Nanobody mutations at the interface with a GSKIP domain-containing protein

The starting design was a nanobody (VHH) that sat against a surface made mostly of loops on its target, a GSKIP domain-containing protein from Mucoromycotina. All structures and outcomes described here were computed, and none rests on a measurement.

Target sequence: MRFGSLSAELDAITREFDYGIVPGSATVFVKDEVNCIGRLDLTLLEGVMIVLEVTDQGYKVTSCSPLCNVDPALSTAQTVQAHLEAPFESMENLLMTISPMFRARFQQALYDKLQSVQAQQQLDTPLFDTTASNDHNPFDELNHWMN

Starting nanobody: QVQLQESGGGLVQAGGSLRLSCAASGNISSIFLMGWYRQAPGKERELVASIYSFGPTVYADSVKGRFTISRDNAKNTVYLQMNSLKPEDTAVYYCAAILSGSRVKNPFGAESYSYWGQGTQVTVSS

Residues are numbered sequentially along each chain, with no antibody numbering scheme. In CDR1, Phe32 lay against target Pro23 and Leu45. In CDR2, Tyr52 and Phe54 also gathered around target Leu45, while Pro56 met target Met101 and Val58 met target Val70 and Pro72. Framework Lys64 formed a salt bridge with target Asp71. CDR3 supplied polar contacts to the target's strands through Lys105, and rested on the nearby loops through Arg103, Asn106, Pro107 and Phe108. Each design was made from, and compared with, the best one so far, called the baseline.

The first design carried Y59D+P107I. Tyr59 in CDR2 had only grazed target Val70 and Asp71, and Pro107 had rested on target Val22. Predicted affinity was lower. Ile107 still met Val22 and Asp59 brushed Val70, but the binder's Val58 lost its contact with Val70. A new negative charge near target Asp71 may have been unfavorable, or CDR3 may have missed the rigidity of proline; the two cannot be separated here.

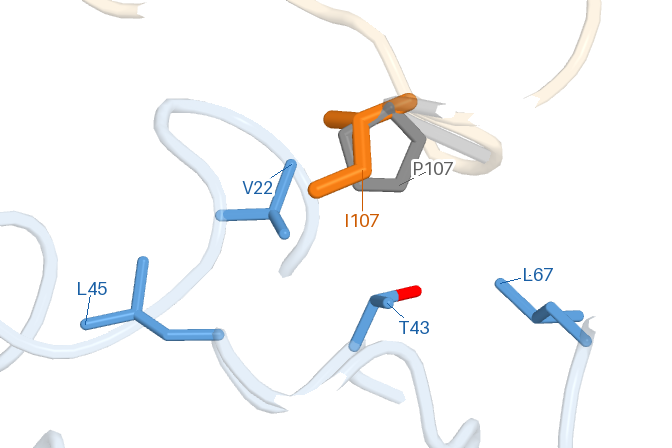
P107I beside target Val22, Thr43, Leu45 and Leu67, with the old side chain in gray, the new one in orange and target residues in blue. These views use one predicted model apiece and draw its polar contacts as dashes; the text follows the consensus of the predictions, so the two can differ.

K105S+P107I paired the same replacement of the proline on target Val22 with a mutation at the binder's Lys105. That lysine had formed a salt bridge with target Asp41, lain against Ser25, and hydrogen-bonded to Thr27, to the Ser25 backbone and, through its own backbone, to Thr43. The design ranked lower. Ser105 made only glancing contact with target Leu67, the binder's Asn106 came off that leucine, and Ile107 stayed on Val22. Losing the lysine's polar network is a plausible cause, although P107I may have contributed.

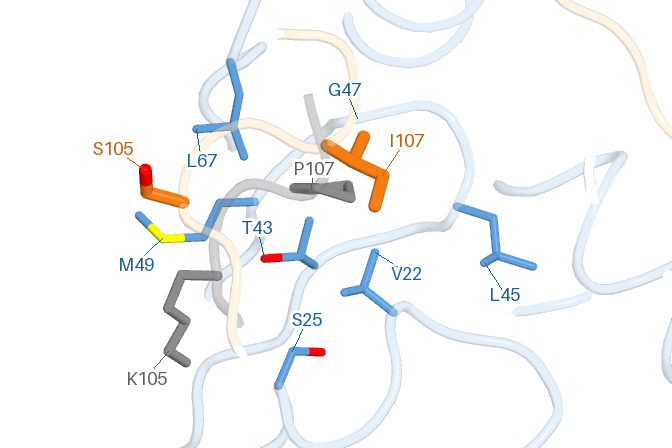
K105S+P107I among target residues including Val22, Ser25, Thr43 and Leu67.

F108I replaced the CDR3 phenylalanine that had lain over target Gly47 and Cys68. Predicted affinity decreased sharply, and the nanobody could not be placed on the target with confidence. Glycine leaves the backbone exposed, and a flat ring probably covers such a surface better than a shorter, branched side chain can.

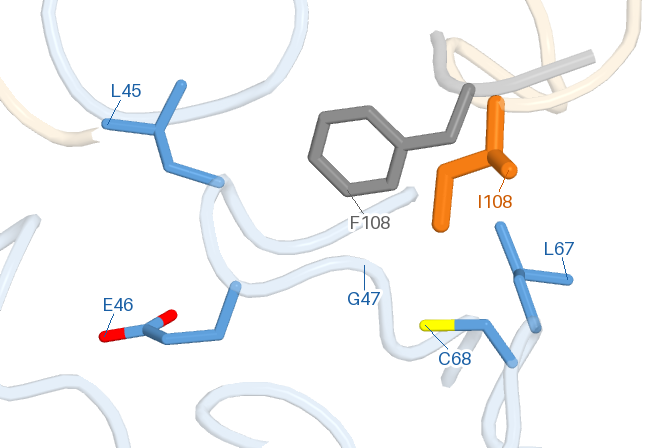
F108I with target Leu45, Glu46, Gly47, Leu67 and Cys68.

F54S put a small polar residue in place of the CDR2 phenylalanine that had touched target Leu45 and Arg105. The mutation was predicted to be harmless but brought no gain, so the baseline stayed as it was. Ser54 kept the contact with Arg105 and gave up the one with Leu45, which suggests that the phenyl ring had been adding little overall.

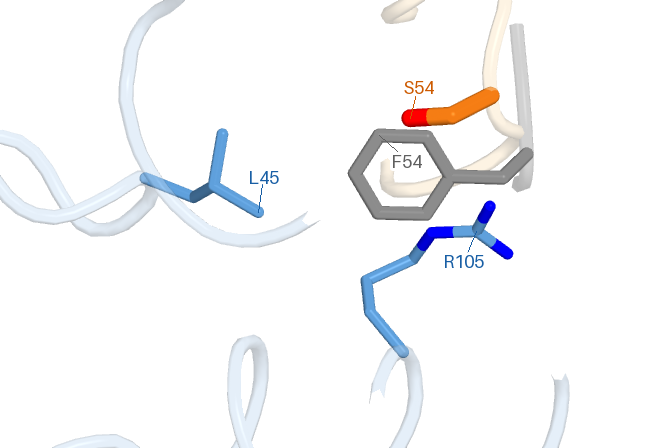
F54S next to target Leu45 and Arg105.

Y59H+K105R changed the tyrosine at the fringe of target Val70 and Asp71, together with the lysine that engaged target Ser25, Thr27, Asp41 and Thr43. Predicted affinity was about the same, and neither mutation was kept. Arg105 of the binder retained the Asp41 salt bridge and the backbone bond to Thr43, but lost Ser25 and Thr27. Backbone-to-backbone hydrogen bonds appeared between His59 and target Asp71, and between the binder's Asp61 and target Asn69. A long, positive side chain may be enough at position 105, or gains around position 59 may have offset a loss there.

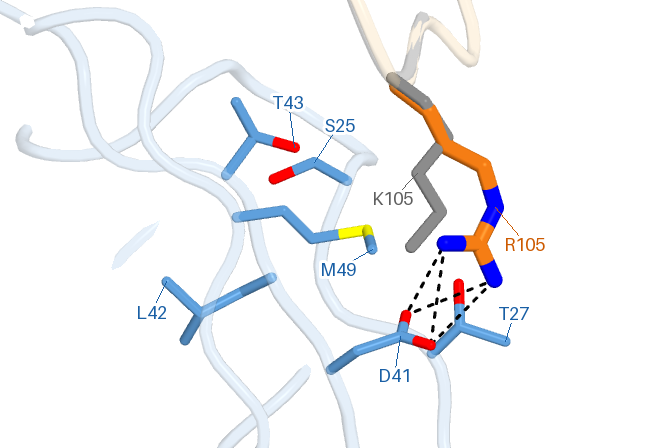
K105R facing target residues including Ser25, Thr27, Asp41 and Thr43.

Y52W+F54Q altered two aromatic residues of CDR2. Tyr52 had hydrogen-bonded to the backbone of target Leu45 while touching Leu45 and Met101, and Phe54 had spanned target Leu45 and Arg105. The predicted effect was strongly negative, with no reliable binding geometry. Tryptophan is bulkier than tyrosine and lacks its hydroxyl. Since position 54 had accepted serine, Y52W is the likelier cause, though the glutamine was not tested alone.

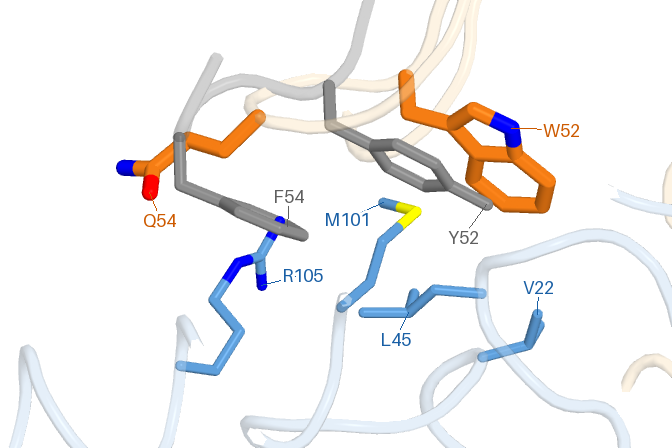
Y52W+F54Q with target Val22, Leu45, Met101 and Arg105.

F54V exchanged the ring lying on target Leu45 and Arg105 for a small hydrophobic side chain. This design ranked about level with the baseline and was not carried forward. Like serine, valine touched Arg105 without reaching Leu45. For a small residue at this position, polarity seemed to matter little.

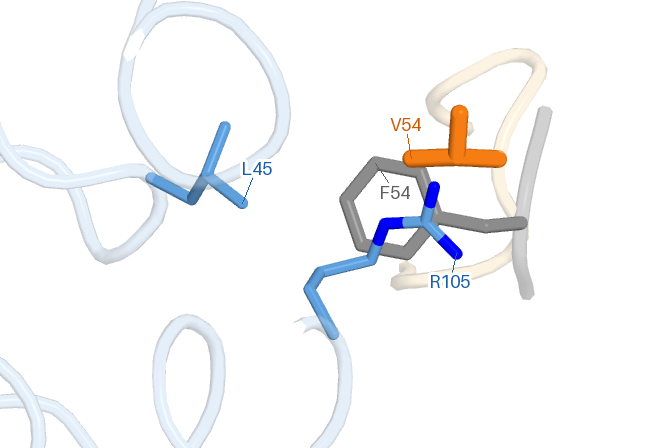
F54V beside target Leu45 and Arg105.

F32I changed the CDR1 phenylalanine that had leaned on target Pro23 and Leu45. Predicted affinity increased, and this design became the baseline. Ile32 kept the contact with Pro23 and no longer reached Leu45. An aliphatic side chain is a reasonable partner for a proline ring, but the contacts do not explain the gain.

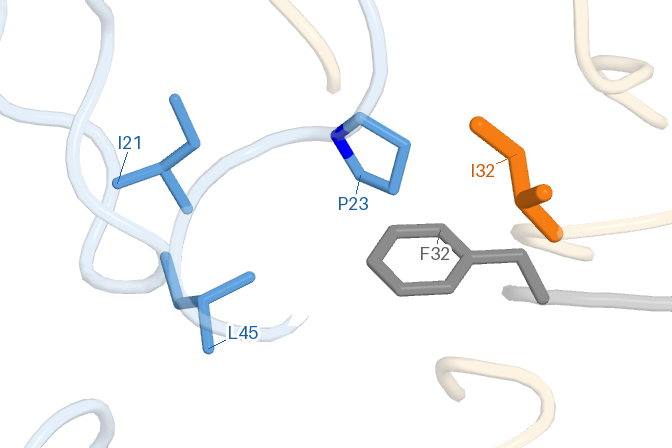
F32I with target Ile21, Pro23 and Leu45.

On the Ile32 baseline, Y52H+F54T replaced the tyrosine that touched and hydrogen-bonded to target Leu45, along with the phenylalanine on target Leu45 and Arg105. The design ranked far lower, and its position on the target was uncertain. Histidine is shorter than tyrosine and may be unable to reach the same backbone group. Threonine resembles the serine and valine tolerated earlier, which points toward position 52 without proving it responsible.

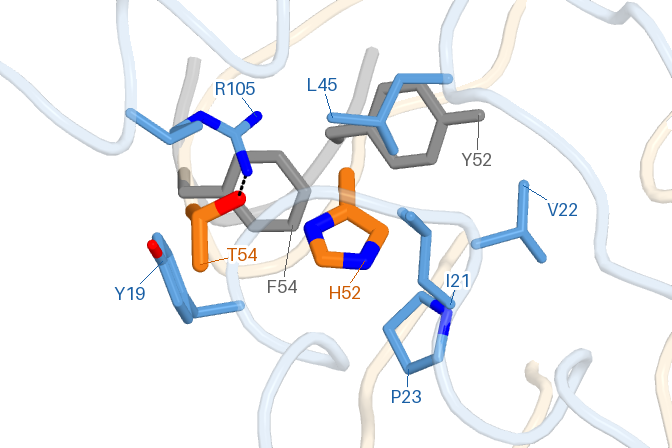
Y52H+F54T among target residues including Val22, Pro23, Leu45 and Arg105.

K105Y introduced an aromatic ring where the binder's lysine had paired with target Asp41 and hydrogen-bonded to Ser25, Thr27 and Thr43. It was predicted to be very harmful. No dependable model of the complex emerged. Tyrosine cannot form the salt bridge, and its rigid ring probably fits poorly in a polar site that had accommodated the flexible, positive chains of lysine and arginine.

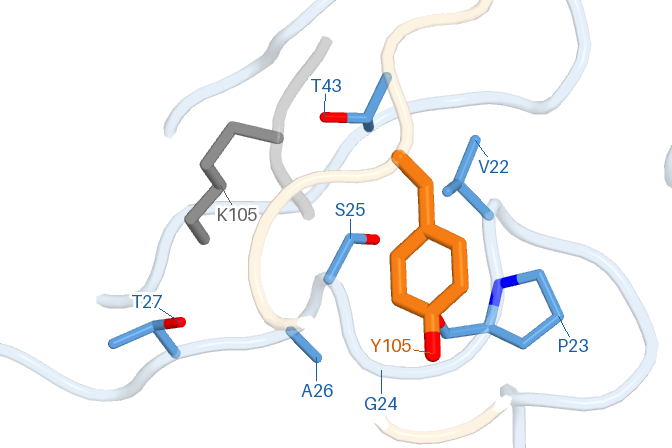
K105Y laid onto the earlier design's pose, with target residues including Gly24, Ser25, Thr27 and Thr43.

F54R placed an arginine where phenylalanine had contacted target Leu45 and Arg105. Predicted affinity was much lower, and the new contacts could not be assigned with confidence. Loss of the ring alone is an unlikely explanation, given the results with serine and valine. More probably, a long, positive side chain was repelled by the target's Arg105.

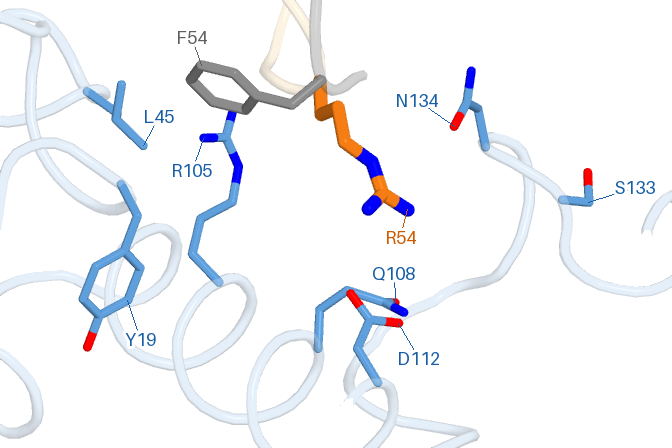
F54R with target residues including Tyr19, Leu45, Arg105 and Gln108.

F54W+S100R enlarged the ring on target Leu45 and Arg105 and replaced a CDR3 serine that had made no consistent contact with the target. The predicted effect was positive, and both mutations joined Ile32 in the baseline. Trp54 touched the same residues as phenylalanine, while Arg100 found no lasting partner. Elsewhere, the binder's Lys105 settled against target Ser25 and Phe108 extended its contact to target Glu46. The broad indole may cover the leucine and arginine better, but neither mutation was tested alone, so an indirect effect of Arg100 remains possible.

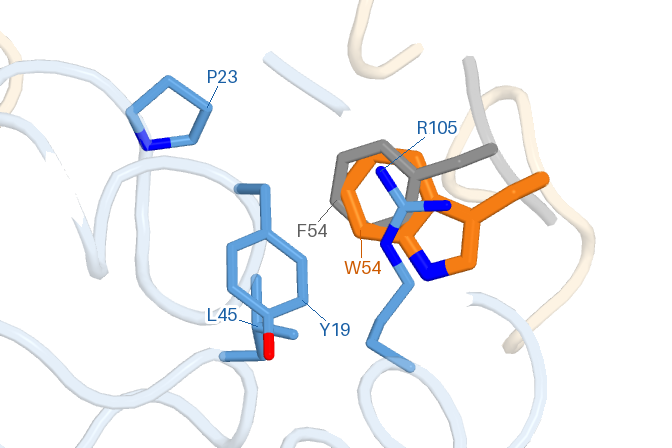
F54W with target Tyr19, Pro23, Leu45 and Arg105.

Y52E substituted glutamate for the tyrosine that lay against target Leu45 and hydrogen-bonded to its backbone. A large decrease in predicted affinity followed, and the nanobody had no well-defined placement. This single mutation showed that position 52 was sensitive in its own right. The likely reason is that it removed both ring and hydroxyl while putting a charge against a hydrophobic side chain.

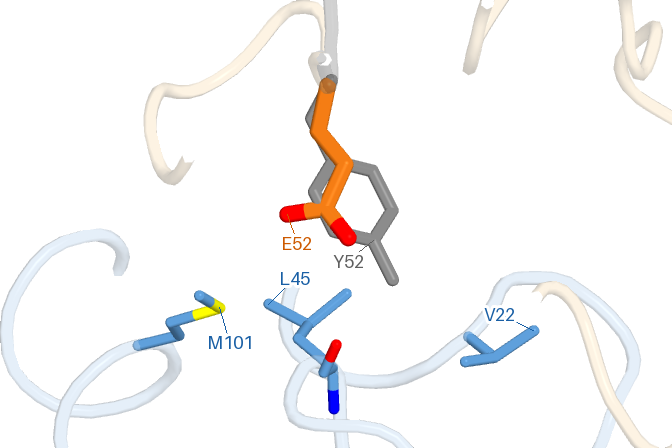
Y52E laid onto the earlier design's pose, beside target Val22, Leu45 and Met101.

W54V+F108Y shrank the residue on target Leu45 and Arg105 and added a hydroxyl to the ring covering target Glu46, Gly47 and Cys68. The pair ranked much lower than the baseline. Val54 held only Arg105, while Tyr108 kept Gly47 and Cys68, lost Glu46 and hydrogen-bonded to the Leu45 backbone. The binder's Tyr52 and Pro107 gained contacts with target Val22 and Thr43, respectively, but Val58 left target Pro72 and Lys105 no longer lay against target Ser25. These scattered changes suggest a shift across the interface. Valine had matched phenylalanine at position 54 but need not match tryptophan, so either mutation could have been costly, and the new hydrogen bond did not make up for it.

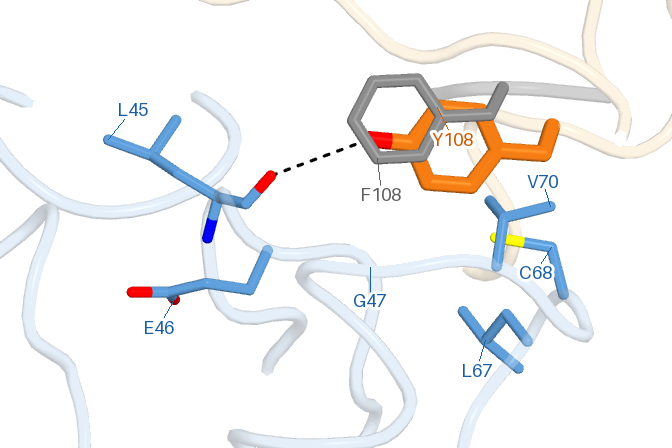
F108Y among target residues including Leu45, Glu46, Gly47 and Cys68.

I32F returned the original phenylalanine to CDR1, where isoleucine had been touching target Pro23. Predicted affinity was higher, and the design became the baseline, retaining Trp54 and Arg100. Phe32 now lay on target Val22 and Pro23, whereas in the starting design it had met Pro23 and Leu45. The gain came even though the binder's Arg100 moved close to the like-charged target Arg105 and Lys105 lost its packing against target Ser25. The preference at position 32 had thus reversed, perhaps because F54W+S100R changed how the ring could sit.

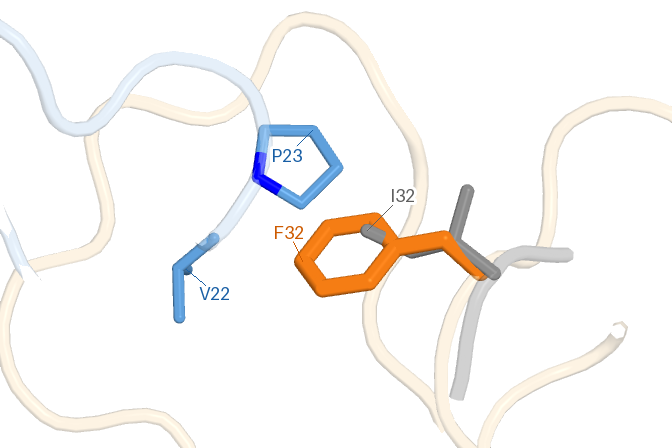
I32F next to target Val22 and Pro23.

N106A trimmed the CDR3 asparagine that had rested against target Leu67. The mutation was predicted to be highly harmful and left the arrangement of the complex uncertain. That modest contact hardly explains so large an effect. Asparagine often stabilizes turns, so it may have held the loop in a shape that presented the neighboring Lys105 and Phe108 to the target.

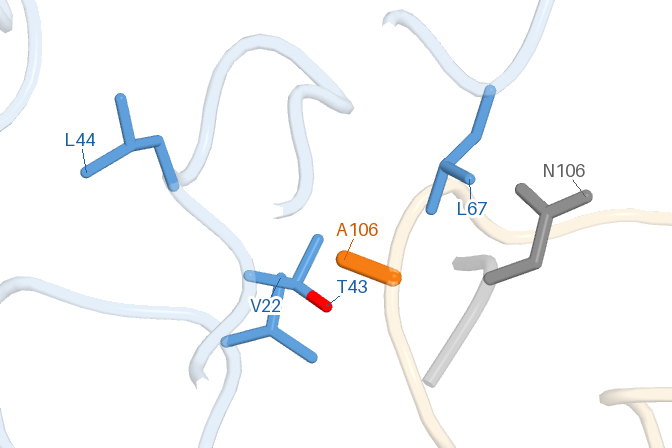
N106A laid onto the earlier design's pose, with target Val22, Thr43, Leu44 and Leu67.

Y52W, this time alone, replaced the tyrosine that contacted both the side chain and the backbone of target Leu45. Predicted affinity decreased greatly. Trp52 still touched Leu45 but made no hydrogen bond to it. The binder's Val104 gained a contact with target Val22 as Phe32 lost its own, Pro56 came away from target Met101, and Arg100 moved away from target Arg105. The larger ring probably disturbed its neighbors as well as giving up the bond. Together with the histidine and glutamate designs, this suggests that the site favors both the size and the hydroxyl of tyrosine.

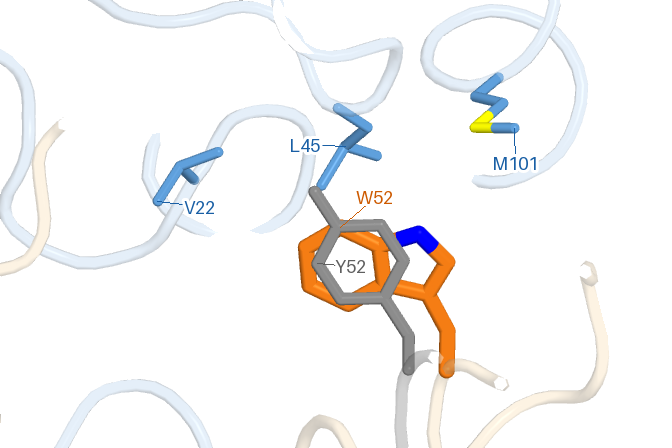
Y52W with target Val22, Leu45 and Met101.

The best design overall was the one produced by I32F. Because that mutation undid F32I, it differed from the starting nanobody only by F54W+S100R. It ranked far higher than the start, and its interface was predicted with confidence.

Final nanobody: QVQLQESGGGLVQAGGSLRLSCAASGNISSIFLMGWYRQAPGKERELVASIYSWGPTVYADSVKGRFTISRDNAKNTVYLQMNSLKPEDTAVYYCAAILRGSRVKNPFGAESYSYWGQGTQVTVSS

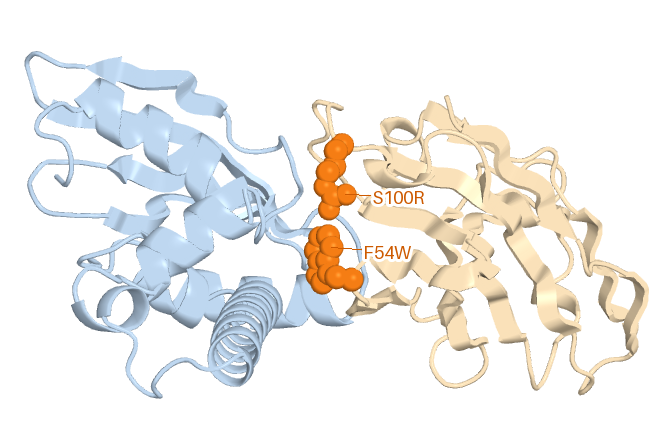
The whole final complex, with the target in pale blue, the binder in pale orange and the side chains changed by F54W+S100R as orange spheres.

Against this target, the predictions favored aromatic side chains around the loop from Leu45 to Gly47, with a positive residue reaching the adjacent strands. Binder position 52 called for tyrosine, which both touched target Leu45 and hydrogen-bonded to its backbone. Position 108 did best with phenylalanine over target Glu46, Gly47 and Cys68. Position 105 favored a long, positive side chain directed at target Asp41, with lysine retained and arginine tolerated alongside Y59H. Asn106 was also worth keeping, possibly for the shape of CDR3.

Position 54 was more permissive, accepting serine or valine in the starting design, although the highest predicted affinity came with tryptophan there, accompanied by Arg100. Position 32 suited a hydrophobic residue on target Pro23, with isoleucine preferred before F54W+S100R and phenylalanine after, so an early choice there is worth retesting when other positions change. The predictions argued against replacing Tyr52, putting arginine at position 54 beside target Arg105, removing the charge at binder position 105, cutting Asn106 back to alanine or exchanging the Phe108 ring for isoleucine. Y59D, P107I and F108Y appeared only in pairs that ranked lower, so the case against each is less certain.